The target was bacterial 2-amino-4-hydroxy-6-hydroxymethyldihydropteridine pyrophosphokinase.

Target sequence: MPLAIVALGANLGDTKRTLRRAALTMRAMAGGRFAAASLWRSEPVDCPPGSPSFLNSAVAFRTRLGPEALLLELQCLEAVAGRTRGEANAPRTLDLDLIDYQHMVLRTDFLTLPHPRAATRAFVLAPLVELDPDLVLPGAAGSVSALLQSTDKSGLSRVGSLT

Starting minibinder: METREEEIERLAERLLEKYEKLTGITLEKLKESEEGFFAMALIRVLMDEDPVEAYKELHELVKKYPPEFVRHMALALKQVLKEEEEEQ

The predicted pose of the binder on its target:
Amino acid sequence: MPLAIVALGANLGDTKRTLRRAALTMRAMAGGRFAAASLWRSEPVDCPPGSPSFLNSAVAFRTRLGPEALLLELQCLEAVAGRTRGEANAPRTLDLDLIDYQHMVLRTDFLTLPHPRAATRAFVLAPLVELDPDLVLPGAAGSVSALLQSTDKSGLSRVGSLT
Amino acid sequence: METREEEIERLAERLLEKYEKLTGITLEKLKESEEGFFAMALIRVLMDEDPVEAYKELHELVKKYPPEFVRHMALALKQVLKEEEEEQ
Repeated sequence: MPLAIVALGANLGDTKRTLRRAALTMRAMAGGRFAAASLWRSEPVDCPPGSPSFLNSAVAFRTRLGPEALLLELQCLEAVAGRTRGEANAPRTLDLDLIDYQHMVLRTDFLTLPHPRAATRAFVLAPLVELDPDLVLPGAAGSVSALLQSTDKSGLSRVGSLT
Repeated sequence: METREEEIERLAERLLEKYEKLTGITLEKLKESEEGFFAMALIRVLMDEDPVEAYKELHELVKKYPPEFVRHMALALKQVLKEEEEEQ
């Protein structure tokens, strides 16, 4: 069964509850070997003034779904959490990103694998290091642990457990 | 004011309209097909306050369909959700 890695983020409403509900849903759908990182708080960057901080995490699990089907289910989880959105650049209720799917390299109008910006974001890398510090995404310059060491981590802190 | 059931039907029809544009299959045929059943199930997941059981049903349905079908539904859903955000 393919291994999927999904990043989670939220900054609107009860963000811990939002992330935990999403993780529990993905755990219930997993084909096996579900693992979850900690909750990480990050300060907003390039956001409107007064934007709330983000909570971020990641999960890994085995799945029988293809990457398109998995992404559809992730879109459904996002939509349920943020059913009403009023403005561009508003804080997100839930953001789910498919980071990796069995080390596949894919570029379509619907899906890019691995996620194109995962390797440059401390709030993505820190949870990934917790899941597997030796993880090397396709085309990356090094492991997620090595990448995190070279990334600005200011404003990032572990604040609890996802599950 | 729109009821929850009216909202489900409206969103499912909009989803099938987008799917019609992507595939060329007429809305009339889609409403009486597996695509119509899938669209209703998908929207019920989106509208459920506690969707765990609805999500399990969708998860089993998604496994039965070709990747191209699932991709077209996902693209159609993305368009519907974008339009809902713009209509306030």

All structures and binding outcomes here were predicted by computation rather than measured.

## Step 1: Leu46Ile

Predicted affinity improved after Leu46Ile, and this variant replaced the starting design as the reference. Both side chains packed against target Cys76 from the binder's third helix, while binder Val70 gained contact with target Glu68. Isoleucine keeps leucine's size and hydrophobicity but branches nearer the backbone, which may have fitted this surface better.

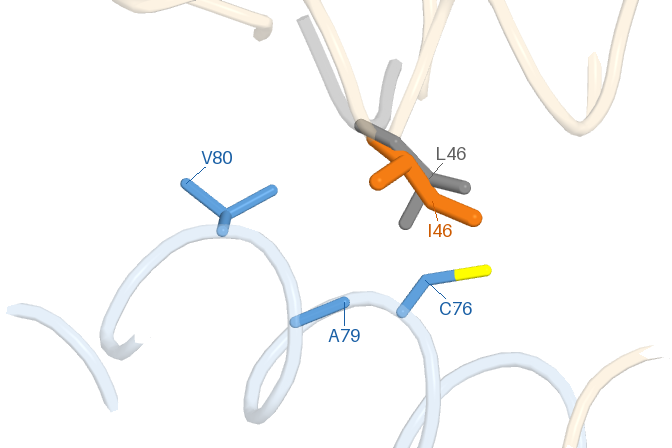
Leu46Ile beside target Cys76, Ala79 and Val80, with the old side chain gray, the new one orange and target residues blue. These views use one predicted model apiece and draw its polar contacts as dashes; a bond that most other predictions lack is treated as absent in the text.

## Step 2: Phe38Tyr

The Phe38Tyr variant was predicted to associate far less readily than the reference and was dropped. Phe38, in the third helix, had rested against target Leu72; with tyrosine, the complex could not be modeled reliably. The added hydroxyl may have lacked room or a hydrogen-bonding partner in this nonpolar setting.

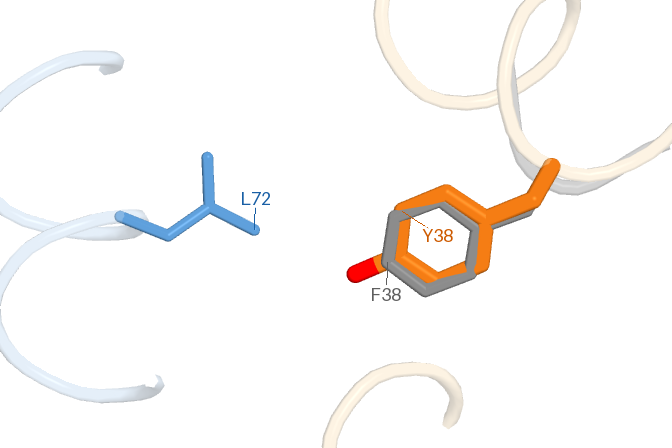
Phe38Tyr with target Leu72.

## Step 3: Tyr55Glu + Arg71His

Modeling estimated that Tyr55Glu + Arg71His greatly diminished binding, and neither was kept. Tyr55, in the fourth helix, had packed against target Leu77. Arg71, in the fifth, had formed a salt bridge with target Asp109 and leaned on Phe110. The variant had no dependable binding arrangement. Placing a charge against a hydrophobic patch could have been responsible, as could losing arginine's reach and charge.

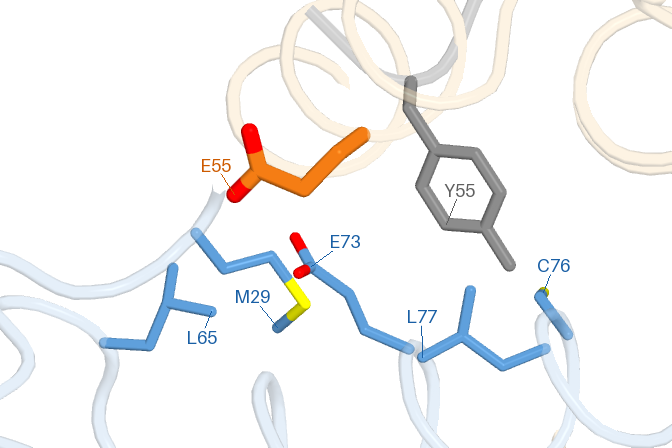
Tyr55Glu with target Met29, Leu65, Glu73, Cys76 and Leu77.

## Step 4: Met47Lys + Leu75Phe

For Met47Lys + Leu75Phe, the prediction was weaker binding, so the reference stood. Met47 had only grazed target Arg83, whereas Leu75, in the fifth helix, had packed against target Asp109 and Phe110. Neither replacement held a consistent contact, and binder Arg71 switched its salt bridge from target Asp109 to Glu68. The fifth helix seemed to have loosened from that target loop, though either mutation could have caused this.

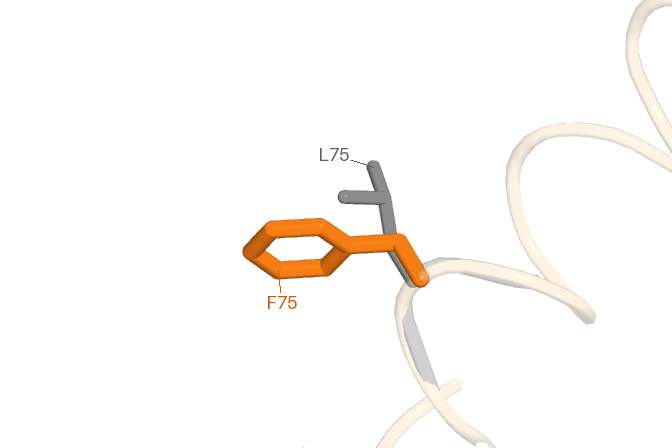
Leu75Phe, with the old binder laid onto the new pose and no target residue close enough to draw.

## Step 5: Thr26Ser + Lys63Gln

Computed binding was stronger after Thr26Ser + Lys63Gln, and both entered the reference. Binder position 26, in a loop, had no lasting target contact before or after. In the fourth helix, Lys63 had only brushed target Leu65, but Gln63 packed against it. A neutral side chain may have sat more comfortably beside that leucine and the positive Arg64, although the two mutations were never separated.

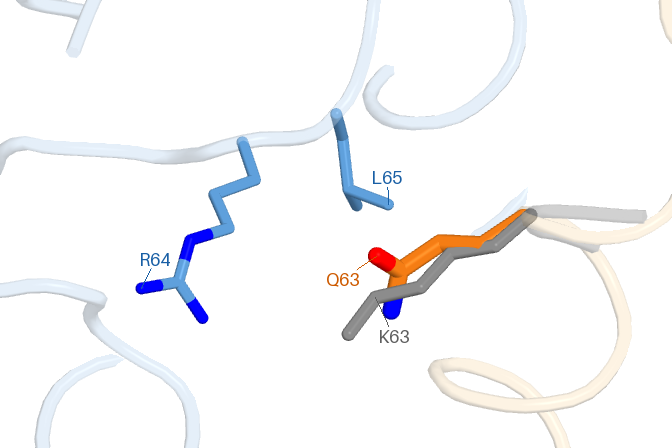
Lys63Gln with target Arg64 and Leu65.

## Step 6: Tyr55Ile

Predicted affinity rose with Tyr55Ile, which was carried forward. In the reference, Tyr55 had touched target Thr25, Met29 and Leu77. Isoleucine kept these and also reached Glu73 and Cys76, while binder Leu75 picked up contact with target Asp109. An aromatic ring was evidently unnecessary here, and a compact hydrophobic group may have nestled better between the two target helices.

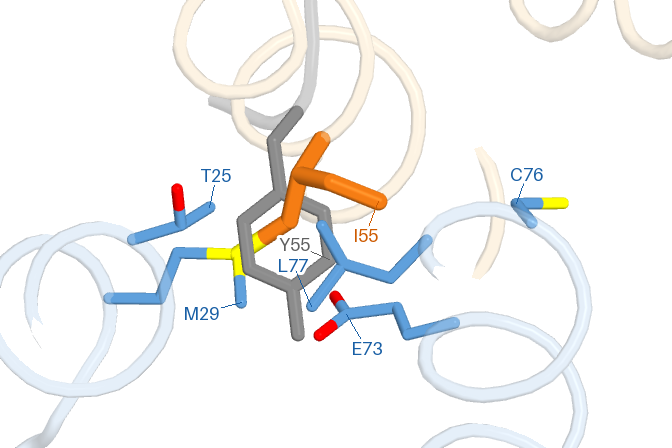
Tyr55Ile with target Thr25, Met29, Glu73, Cys76 and Leu77.

## Step 7: His59Ile

With His59Ile, the binder was expected to associate much less readily, and the mutation was discarded. His59, in the fourth helix, had packed against target Met29 and Leu65 and hydrogen-bonded to Glu73. Isoleucine kept the packing, but its link to Glu73 was only a backbone hydrogen bond. Binder Ile55 and Leu58 lost target Cys76, though Val45 gained it, and Gln63 lost target Leu65. The Glu73 carboxylate probably needed a polar side chain opposite it.

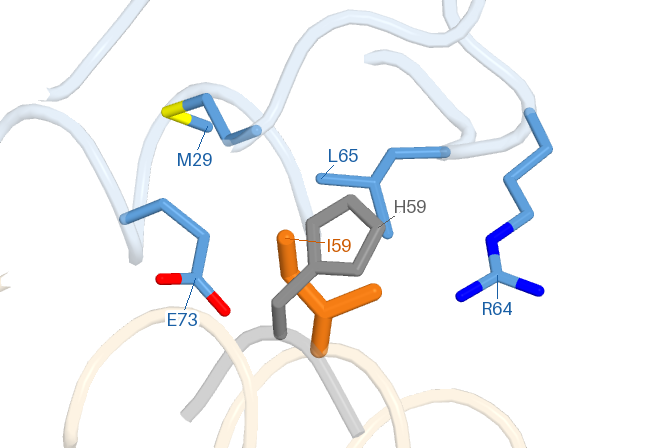
His59Ile with target Met29, Arg64, Leu65 and Glu73.

## Step 8: Asp48Arg + Glu49Gln

The calculation indicated that Asp48Arg + Glu49Gln diminished binding, leaving the reference unchanged. In this binder loop, Asp48 had made no stable contact and Glu49 had skimmed target Arg85. Arg48 just reached target Val80, and Gln49 grazed Arg21, Arg83 and Thr84. Binder Ile55 also lost target Cys76, and His59 lost Met29. Making the loop more positive near several target arginines was plausibly unfavorable.

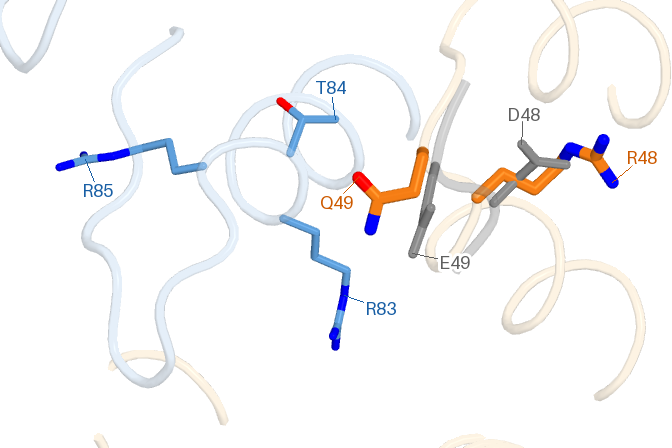
Asp48Arg + Glu49Gln with target Arg83, Thr84 and Arg85.

## Step 9: Leu58Pro

Leu58Pro was predicted to weaken binding sharply and was not retained. Leu58 had packed against target Cys76, whereas proline scarcely reached Glu73. Binder Ile55 lost target Cys76 and Leu77, and new contacts from binder Glu49 and Val52 to target Arg21 and Leu24 did not compensate. Proline lacks the backbone NH used in helical hydrogen bonds, so it probably distorted the fourth helix.

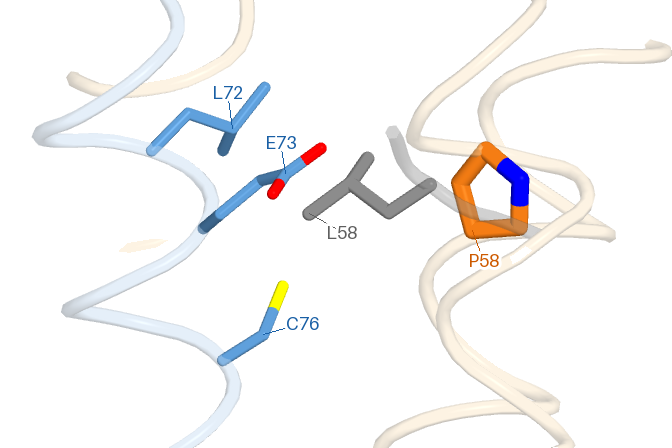
Leu58Pro with target Leu72, Glu73 and Cys76.

## Step 10: Val62Lys + Leu77Arg

Modeled binding after Val62Lys + Leu77Arg was far weaker, and the pair was rejected. Val62 had sat against target Ala69, and the binder's Leu77 had lightly touched target Leu72, Gln75 and Cys76. No credible complex emerged for the variant. Both mutations put long, charged side chains in place of hydrophobic ones, and either might have disrupted the interface or the binder's own packing.

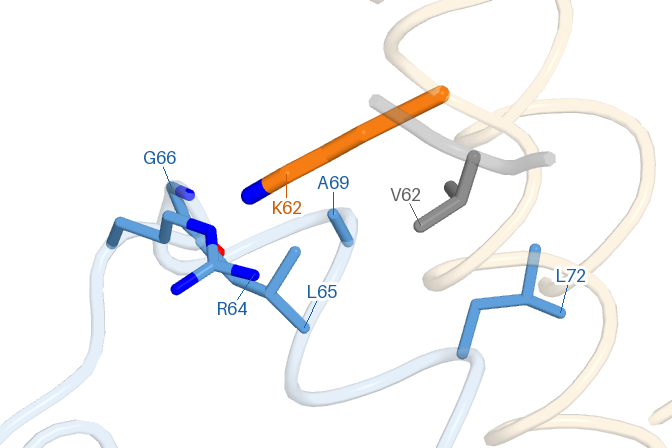
Val62Lys laid onto the earlier design's pose, with target Arg64, Leu65, Gly66, Ala69 and Leu72.

## Step 11: Val52Ile + Pro67Arg

Predicted affinity was about the same after Val52Ile + Pro67Arg, so the reference stayed. Ile52, like valine, only brushed target Thr25. In the fifth helix, the binder's Pro67 had grazed target Glu68; arginine formed a salt bridge with it and packed against the target's own Pro67. Binder Val45 and Ile46 also gained contacts with target Cys76 and Arg83, respectively. These additions did not explain the flat outcome, although exposed salt bridges often contribute little.

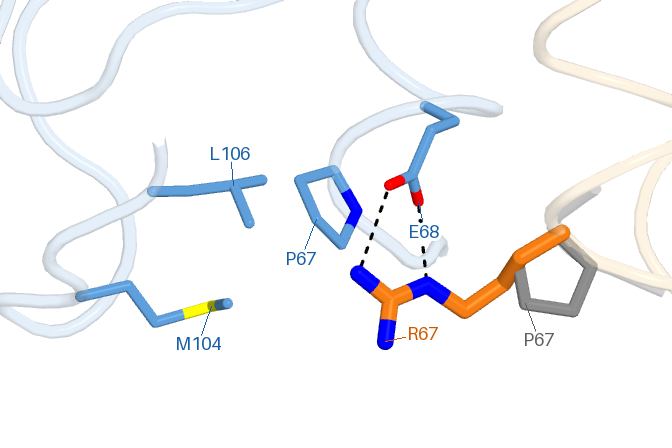
Pro67Arg with target Pro67, Glu68, Met104 and Leu106.

## Step 12: Val52Phe

The Val52Phe variant was computed to associate about as readily as the reference and was not adopted. Where valine had hardly reached target Thr25 from the fourth helix, the ring lay against Arg21, Thr25, Leu77 and Val80. However, binder Ile55 lost target Thr25 and Glu73, so the gain at one position may have been canceled a helical turn away.

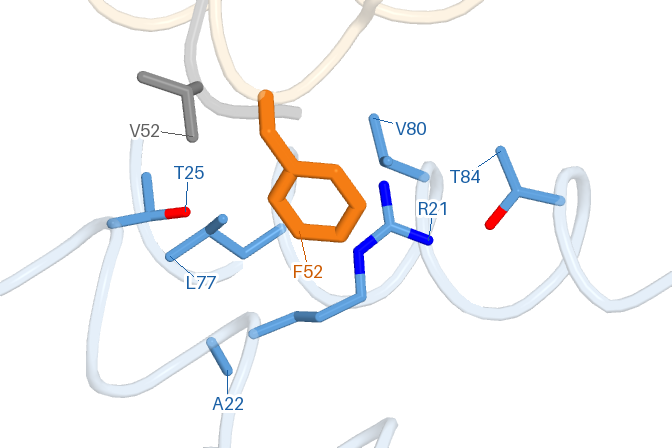
Val52Phe with target Arg21, Ala22, Thr25, Leu77, Val80 and Thr84.

## Step 13: His59Phe

The model estimated that His59Phe reduced binding, and histidine remained. Phenylalanine preserved the packing on target Met29 and Leu65 and added Arg64, but offered Glu73 only a backbone hydrogen bond. Binder Ile55 lost Glu73 as well. Together with His59Ile, this suggested that histidine's polarity mattered more than its ring.

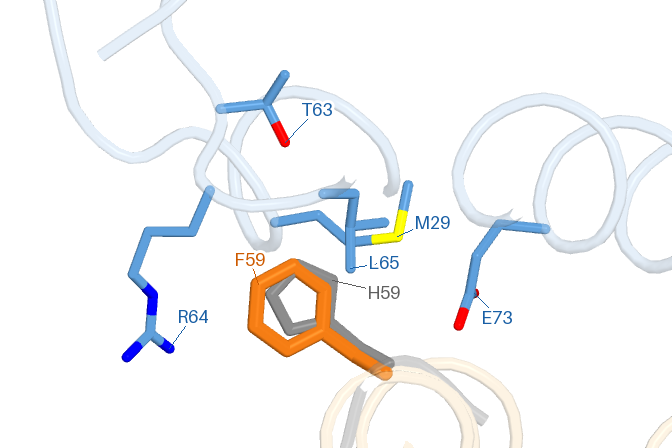
His59Phe with target Met29, Thr63, Arg64, Leu65 and Glu73.

## Step 14: Leu42Met + Leu75Phe

For Leu42Met + Leu75Phe, predicted binding fell below the reference, and both were set aside. In the third helix, Met42 kept leucine's contact with target Leu72 and added Cys76, which binder Ile55 lost. Phe75 still touched target Phe110 but gave up Asp109. Both variants containing Leu75Phe had fared worse, hinting that the ring fitted poorly, but it was never tested alone.

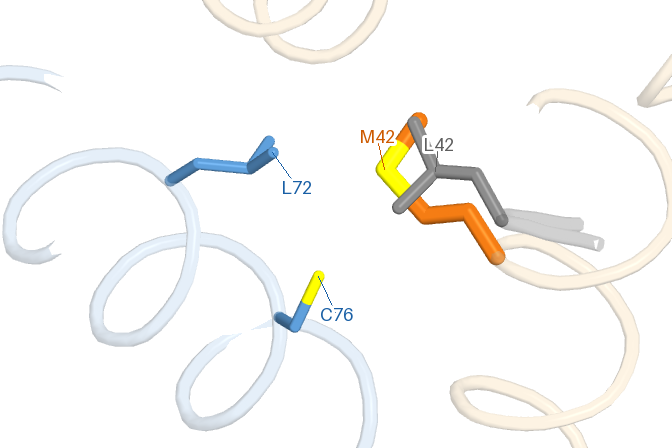
Leu42Met with target Leu72 and Cys76.

## Step 15: His59Thr + Ala74Gly

Binding was predicted to be stronger after His59Thr + Ala74Gly, which became the reference. Threonine lost target Met29 but kept Leu65 and engaged Glu73 through both side-chain and backbone hydrogen bonds. In the fifth helix, Gly74 gave up alanine's packing on target Leu72 and Phe110 while retaining a backbone hydrogen bond to Gln75. Binder Glu49 gained one to target Arg21, and Ile55 and Leu58 lost target Cys76. Threonine's hydroxyl fitted the apparent need for polarity at position 59, but glycine's share of the improvement remained unknown.

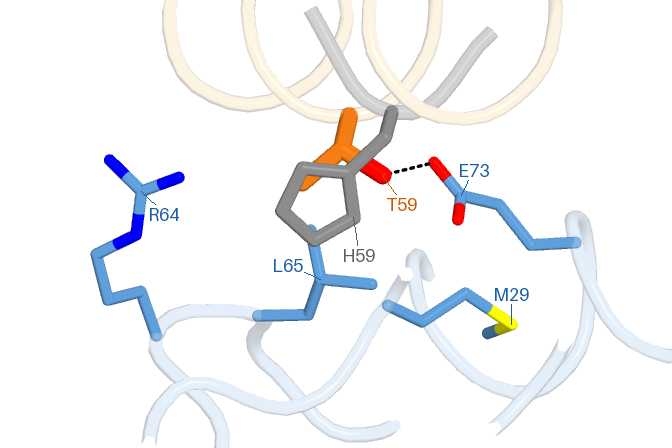
His59Thr with target Met29, Arg64, Leu65 and Glu73.

## What the predictions favored

The best design combined Thr26Ser + Leu46Ile + Tyr55Ile + His59Thr + Lys63Gln + Ala74Gly. Its interface was modeled with confidence, and it was predicted to bind far better than the starting design.

Final sequence: METREEEIERLAERLLEKYEKLTGISLEKLKESEEGFFAMALIRVIMDEDPVEAIKELTELVQKYPPEFVRHMGLALKQVLKEEEEEQ

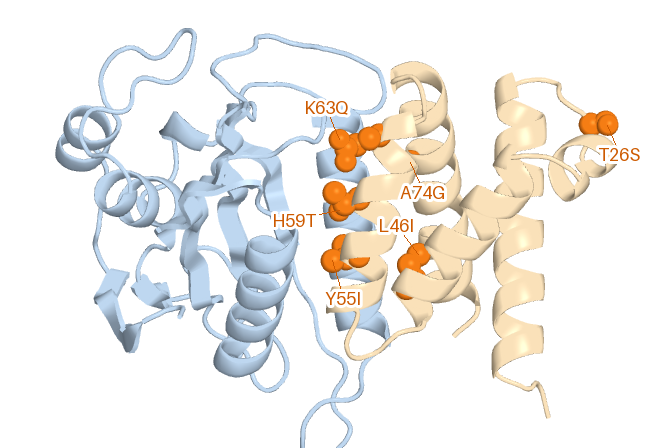
The final complex, with the target pale blue, the binder pale orange and side chains differing from the start as orange spheres.

The predictions favored hydrophobic side chains along the target helix bearing Ala69, Leu72 and Cys76. Binder Phe38 and Leu42 covered Leu72, Ile46 met Cys76 and Ala79, and Val62 met Ala69. A compact hydrophobe at binder position 55 suited target Thr25 and Met29, while position 59 did best with a side chain able to hydrogen-bond to target Glu73. At the edges, binder Arg71 and Leu75 engaged target Asp109 and Phe110, and binder Glu7 and Glu60 paired with target Arg83 and Arg64.

The predictions argued against a hydroxyl on the binder's ring at 38, proline at 58 and nonpolar residues at 59. Less certainly, because these mutations came in pairs, they disfavored charges at 55, 62 and 77, histidine at 71, phenylalanine at 75 and a more positive loop at 48 and 49. Extra bulk at 52 brought no predicted benefit.